The target is a phosphatidylglycerol/phosphatidylinositol transfer protein from the fungus Conidiobolus coronatus. Its binding site is an exposed stretch of β-strand and the turn that leads into it, addressed here by a 72-residue minibinder.

Target sequence: MQLLAFLPLIATALAQSCSPVFQDKVFNCGTPSDLLQVSSVNLAPETPKRGDTIVLTVNGQLSADITAGSVIYSAEYKGQVVKQVTKDLCESGKCPFKAGPNTLTKEFAIPAAIPAGDYVINIITKTADGAAISHLRGNVNLQ

Starting binder: MKKYTFTHNGVKINAEPYRTKDSKGKEIYVLKFSKEKDGKIVETLAFVFEDEDEFTEAVKKNLEKLDKFDFN

The site runs from Tyr77 to Thr86 of the target. The binder lays its fourth strand alongside, with Val42, Thr44 and Ala46 forming backbone hydrogen bonds to the target's Thr86, Gln84 and Val82. Binder residues Glu43 and Glu50 form salt bridges with Lys83 and Lys78, while Tyr18, Thr20, Val30 and Val48 gather around the target's Gln80. All structures and outcomes here come from computational prediction, and none has been confirmed by experiment.

## Round 1: E50L

With E50L, computed binding goes down. Glu50, in a binder loop, pairs with the target's Lys78, whereas the leucine variant cannot be placed reliably on the target. A hydrophobic side chain may be ill suited beside this charged residue, though the uncertain placement leaves the cause open. The starting design remains the running best.

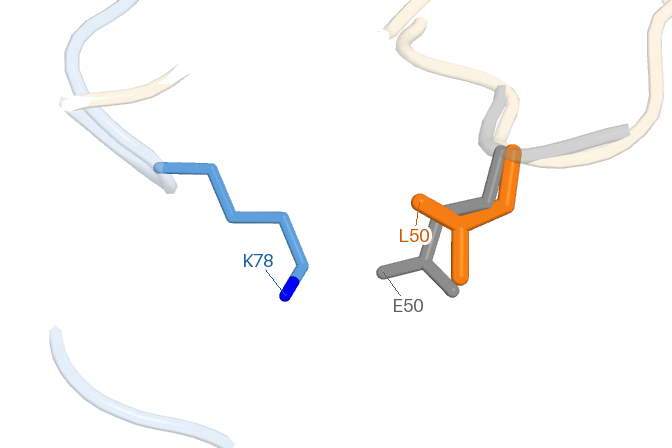
E50L near the target's Lys78, with the variant laid onto the earlier design's pose, the old side chain in gray, the new in orange and the target in blue. Each close-up shows one of several predicted models, with close polar atoms joined by dashes; the discussion ignores those that don't recur across predictions.

## Round 2: V48L

V48L ranks about level with the running best. On the binder's fourth strand, valine rests against the target's Tyr77 and Gln80, and leucine keeps only Gln80. The contact with the aromatic ring seems to matter little, and the mutation is not kept.

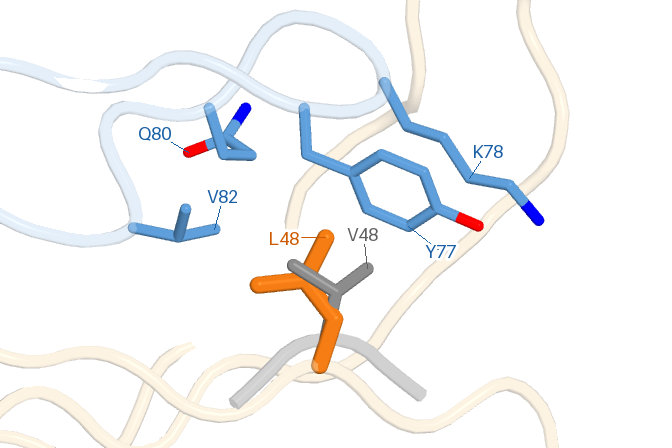
V48L with the target's Tyr77, Lys78, Gln80 and Val82.

## Round 3: T44I

T44I sends computed binding sharply up. Threonine, in the middle of the pairing strand, offers a backbone hydrogen bond to the target's Gln84. Isoleucine preserves that bond and adds side-chain packing against Val81 and Gln84.

Both residues are β-branched and suit a strand, but isoleucine is larger and wholly nonpolar. The gain probably comes from covering the target's valine and the hydrocarbon portion of its glutamine. This design becomes the running best.

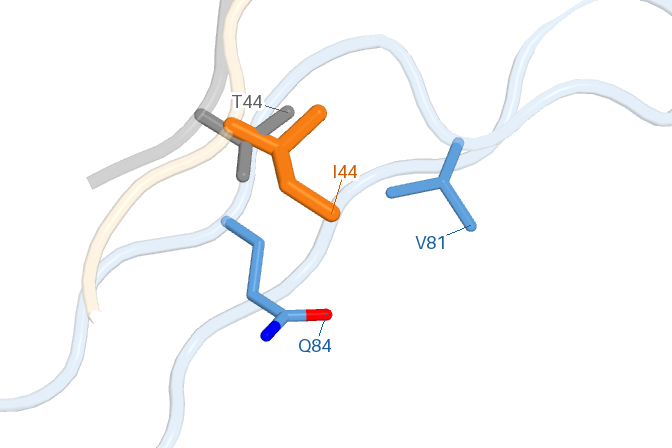
T44I with the target's Val81 and Gln84.

## Round 4: E54K

After E54K, computed binding is essentially unchanged. Neither side chain at this position in the binder's helix makes a lasting contact with the target, which may explain why reversing the charge has no effect. Glu54 stays.

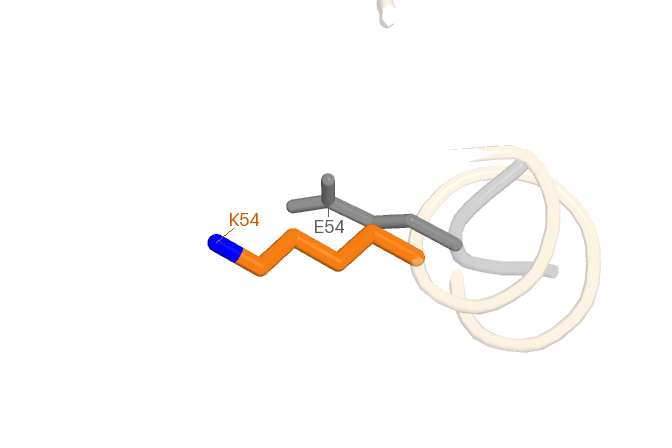
E54K, with no target residue close enough to be drawn.

## Round 5: Y18G+A46V+V48W

Y18G+A46V+V48W ranks far worse, and no dependable model of the complex emerges. Glycine removes the binder side chain that hydrogen-bonds to the target's Gln80, while valine and tryptophan add bulk where Ala46 meets Val82 and Val48 meets Tyr77. Either the lost bond or crowding along the strand could be responsible, and all three mutations are discarded.

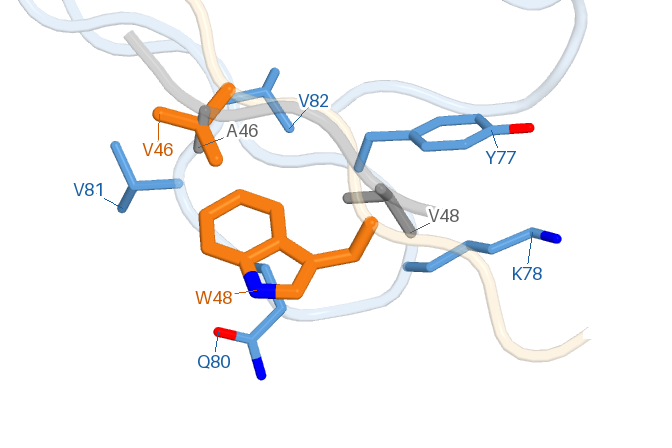
V48W and A46V with the target's Tyr77, Lys78, Gln80, Val81 and Val82.

## Round 6: D22E

D22E lowers computed binding. Asp22, on the binder's second strand, only grazes the target's Lys78, and the longer glutamate lies more fully against it. The charge is the same and the contact closer, so the contacts do not explain the loss. Aspartate is retained.

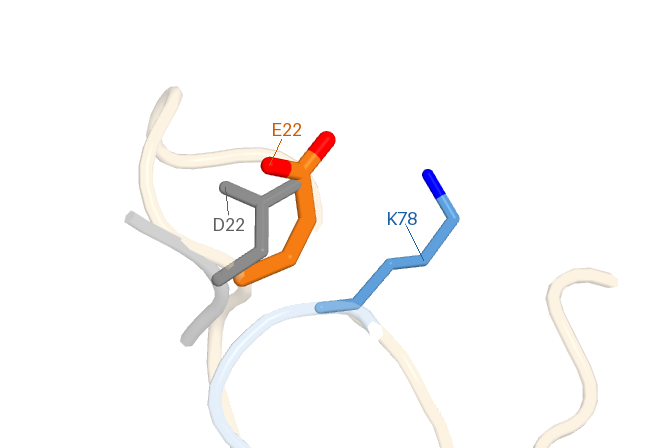
D22E with the target's Lys78.

## Round 7: V30T

The V30T variant ranks worse. Val30, on the binder's third strand, sits against the target's Gln80, which threonine hardly reaches. The two are similar in shape, so the result suggests that a methyl group serves better here than a hydroxyl, even opposite a polar residue. Valine stays.

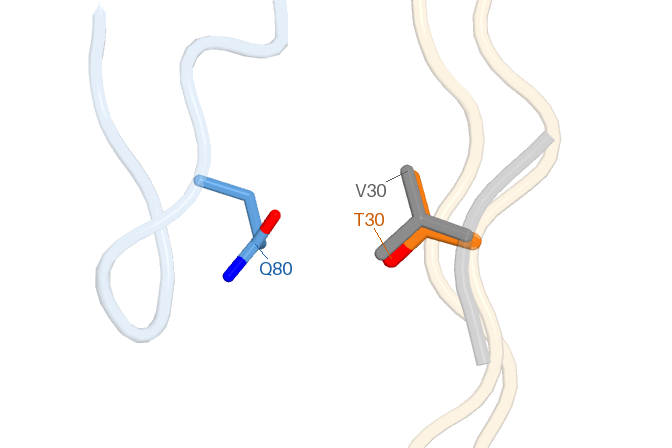
V30T with the target's Gln80.

## Round 8: E43D+L45F+A46S

Computed binding goes down with E43D+L45F+A46S, all on the pairing strand. The shorter Asp43 gives up the salt bridge to the target's Lys83 and hydrogen-bonds to the backbone of Thr86, which the binder's Val42 also engages. Phe45, like leucine, only skims Val82 and Lys83. Ser46 keeps alanine's contacts with Val82 and adds a hydrogen bond to the backbone of Val81.

New hydrogen bonds need not be a net gain, since polar groups must shed water to form them. No single mutation can be blamed, and the set is dropped.

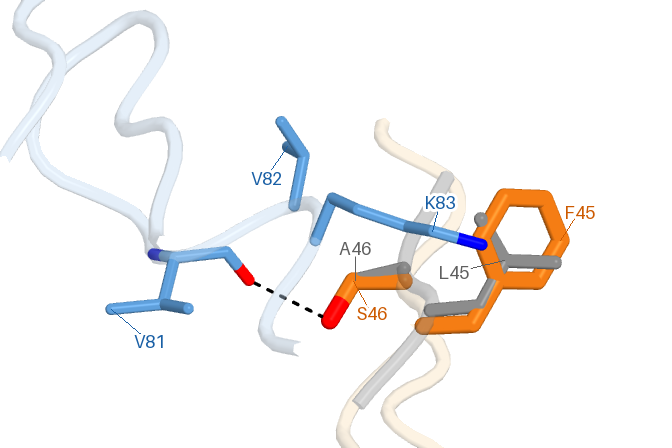
A46S and L45F with the target's Val81, Val82 and Lys83.

## Round 9: A46G

A46G leaves the ranking about where it is. Glycine loses alanine's packing against the target's Val82 but keeps the backbone hydrogen bond, so the methyl group appears dispensable. The running best keeps Ala46.

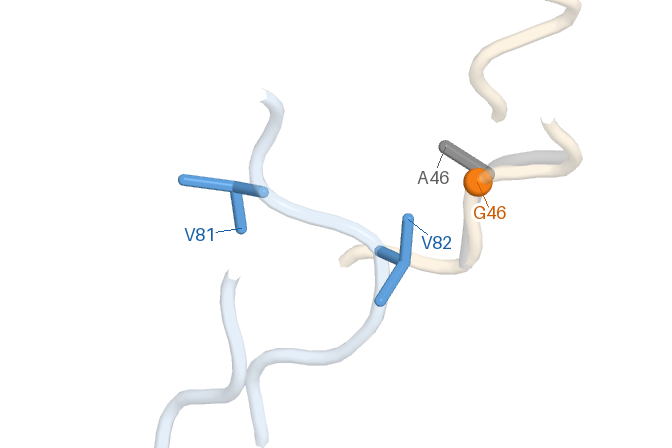
A46G with the target's Val81 and Val82.

## Round 10: E43Q+I44D+A46E

With E43Q+I44D+A46E, computed binding falls steeply and the binder's position becomes uncertain. Gln43 removes the charge that pairs with the target's Lys83, while Asp44 and Glu46 put carboxylates where nonpolar side chains meet Val81 and Val82. Burying charges against valines is a plausible cause, though the effects cannot be separated. None is carried forward.

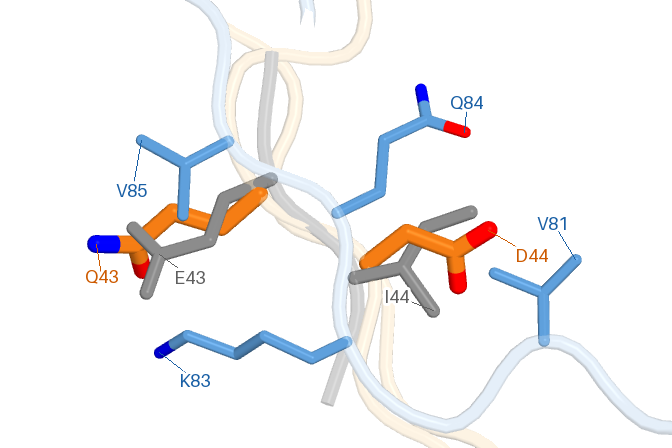
I44D and E43Q, laid onto the earlier design's pose, with the target's Val81, Lys83, Gln84 and Val85.

## Round 11: E64P

E64P makes no appreciable difference to computed binding. This helical position in the binder has no persistent target contact before or after. Proline often disrupts helices, so a level result says little about the stability of the fold. The mutation is left out.

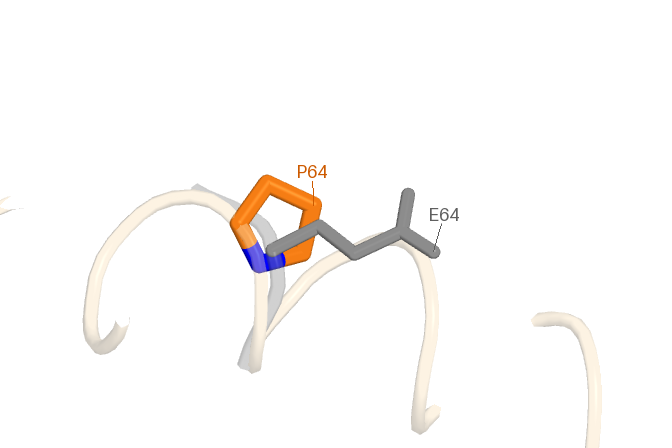
E64P, with no target residue near enough to show.

## Round 12: M1Q+V11A+I44A

M1Q+V11A+I44A ranks far below the running best. Binder positions 1 and 11 have no regular contact with the target in either design. Ala44 keeps the backbone bond to the target's Gln84 but loses the packing against Val81 and Gln84. Together with round 3, this points to position 44 as the likely cause, although V11A could also affect the fold. The set is rejected.

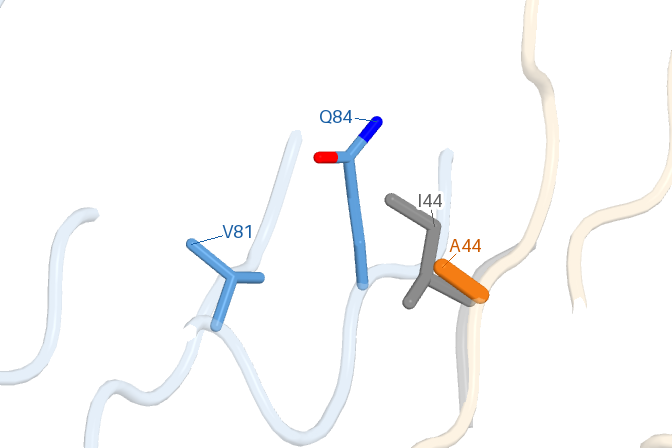
I44A with the target's Val81 and Gln84.

## Round 13: F6Y+S23N+L63I

F6Y+S23N+L63I raises computed binding. Tyr6, on the binder's first strand, and Ile63, in its helix, stay clear of the target like the residues they replace. Asn23, in a loop, lightly brushes the target's Lys78 and Gly79, where serine has no lasting contact. Elsewhere, the binder's Phe71 gains a backbone hydrogen bond to Lys83.

A subtle adjustment of the fold or its placement may be involved, but no one mutation can take the credit. All three pass into the new running best.

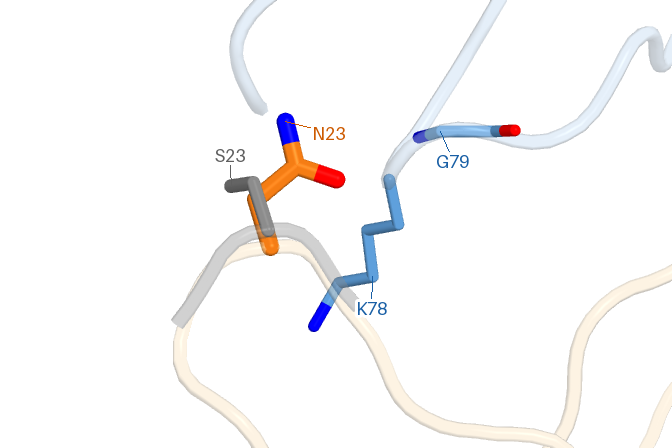
S23N with the target's Lys78 and Gly79.

## Round 14: K3T

Computed binding holds steady with K3T. The position lies near the binder's amino terminus, where neither lysine nor threonine engages the target. Lys3 remains.

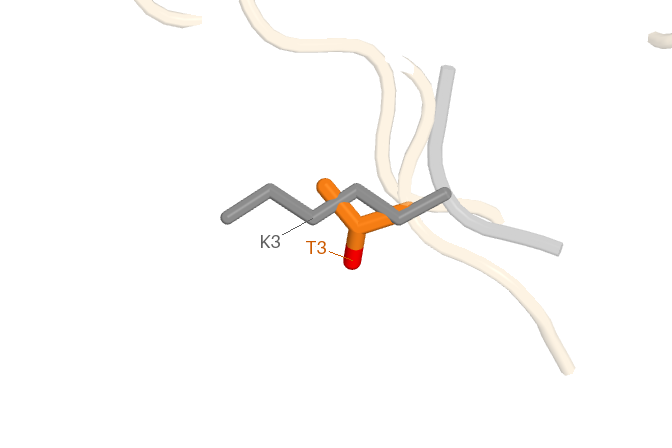
K3T, with no target residue within drawing range.

## Round 15: E43R

The E43R variant ranks about the same. Arginine still lies against the target's Val85, but the salt bridge to Lys83 disappears, as does the bond from the binder's Phe71 to that lysine. Neither interaction therefore seems essential, and a long, flexible side chain of either charge may suffice. Glu43 is kept.

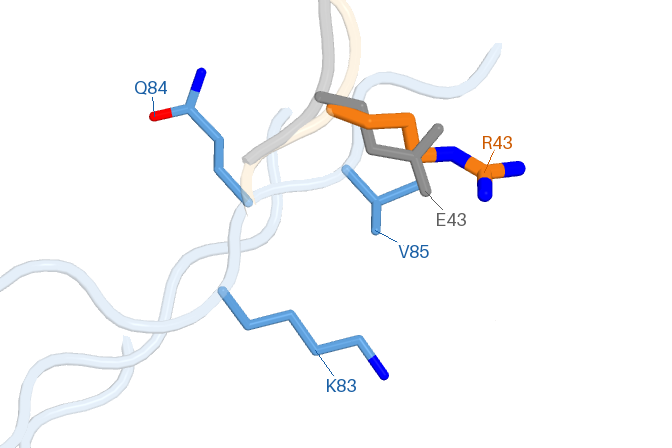
E43R with the target's Lys83, Gln84 and Val85.

## Round 16: E50K

E50K brings no real change in computed binding. The salt bridge to the target's Lys78 gives way to a glancing contact. This refines round 1: if a charge reversal is tolerated, leucine's penalty more likely reflects its hydrophobicity than the missing ion pair. The running best retains glutamate.

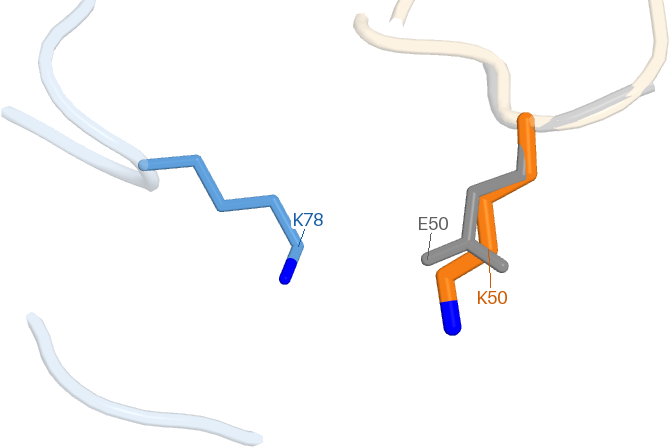
E50K with the target's Lys78.

## Round 17: K21Q+I44G+E50Q

Computed binding drops sharply with K21Q+I44G+E50Q. The binder's Gln21 skims the target's Lys78 as well as the Gln80 that lysine grazes, and Gln50 trades its salt bridge for a faint contact with Lys78. Gly44 keeps its backbone bond but no longer covers Val81 and Gln84, and neighboring Glu43 loses hold of Lys83 and Val85.

Because both salt bridges appear expendable individually, the removal of Ile44's side chain is the leading suspect, though it is not isolated here. These mutations are discarded.

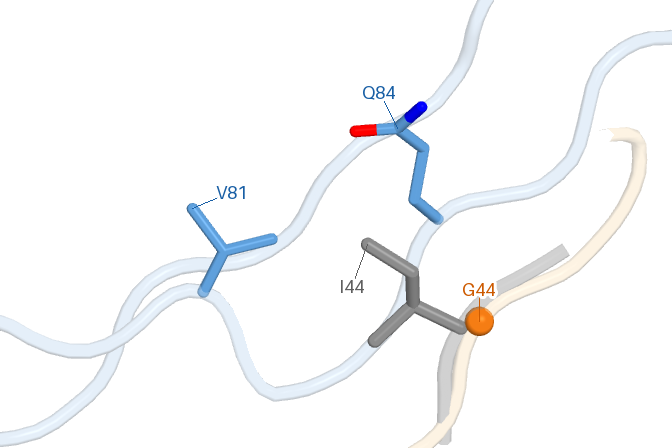
I44G with the target's Val81 and Gln84.

## Round 18: I28V+E43Y+L45V

I28V+E43Y+L45V ranks much worse. Shortening the binder's Ile28 removes light contacts with the target's Lys78 and Gln80. Tyr43 keeps the packing on Val85 without the Lys83 salt bridge, and Val45 remains marginal to Val82 and Lys83.

Other contacts shift too. The binder's Asn23 and Val48 settle against Lys78 and Gln80 respectively, while Asp22 loses the salt bridge it makes with Lys78 in the running best, and Ile44 parts from Val81. That last change hints that the combination unseats the central hydrophobic contact, and the set is not adopted.

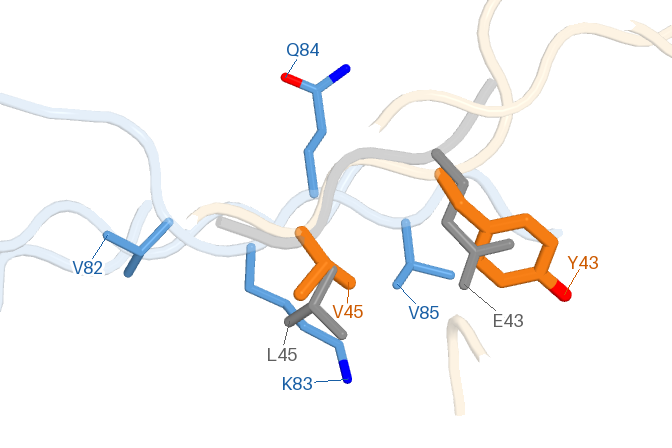
E43Y and L45V with the target's Val82, Lys83, Gln84 and Val85.

## The final design

The best design overall is that of round 13, carrying F6Y+S23N+T44I+L63I. It ranks far better than the start, and its interface is predicted with confidence.

Final binder: MKKYTYTHNGVKINAEPYRTKDNKGKEIYVLKFSKEKDGKIVEILAFVFEDEDEFTEAVKKNIEKLDKFDFN

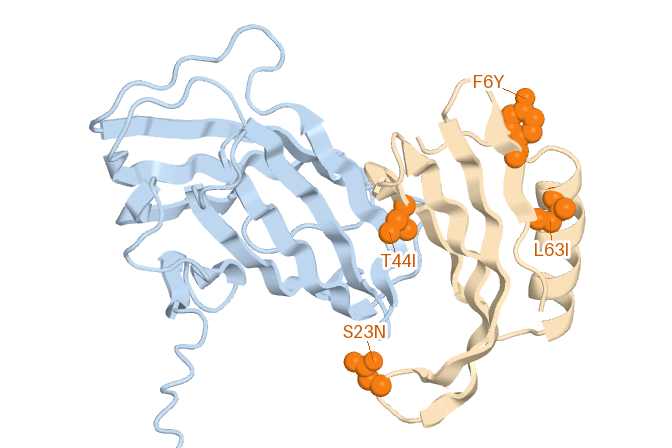
The final complex, with the target in pale blue, the binder in pale orange and the side chains that differ from the start as orange spheres.

## What the target wants

The predictions favor a binder strand that pairs, through the backbone of positions 42, 44 and 46, with the target's Thr86, Gln84 and Val82. The clearest side-chain preference is for a sizeable, branched hydrophobic residue at 44, where isoleucine covers Val81 and Gln84. Around the target's Gln80, they favor nonpolar Val30 over threonine, and the best design also keeps the hydrogen bond from Tyr18. Position 46 works with alanine or glycine, and 48 with valine or leucine.

Near the target's Lys83 and Lys78, binder positions 43 and 50 accept long side chains of either charge, while 22 does better with aspartate than glutamate. The predictions argue against leucine at 50 and, on the weaker evidence of combined mutations, against tiny or acidic residues at 44 and added bulk at both 46 and 48.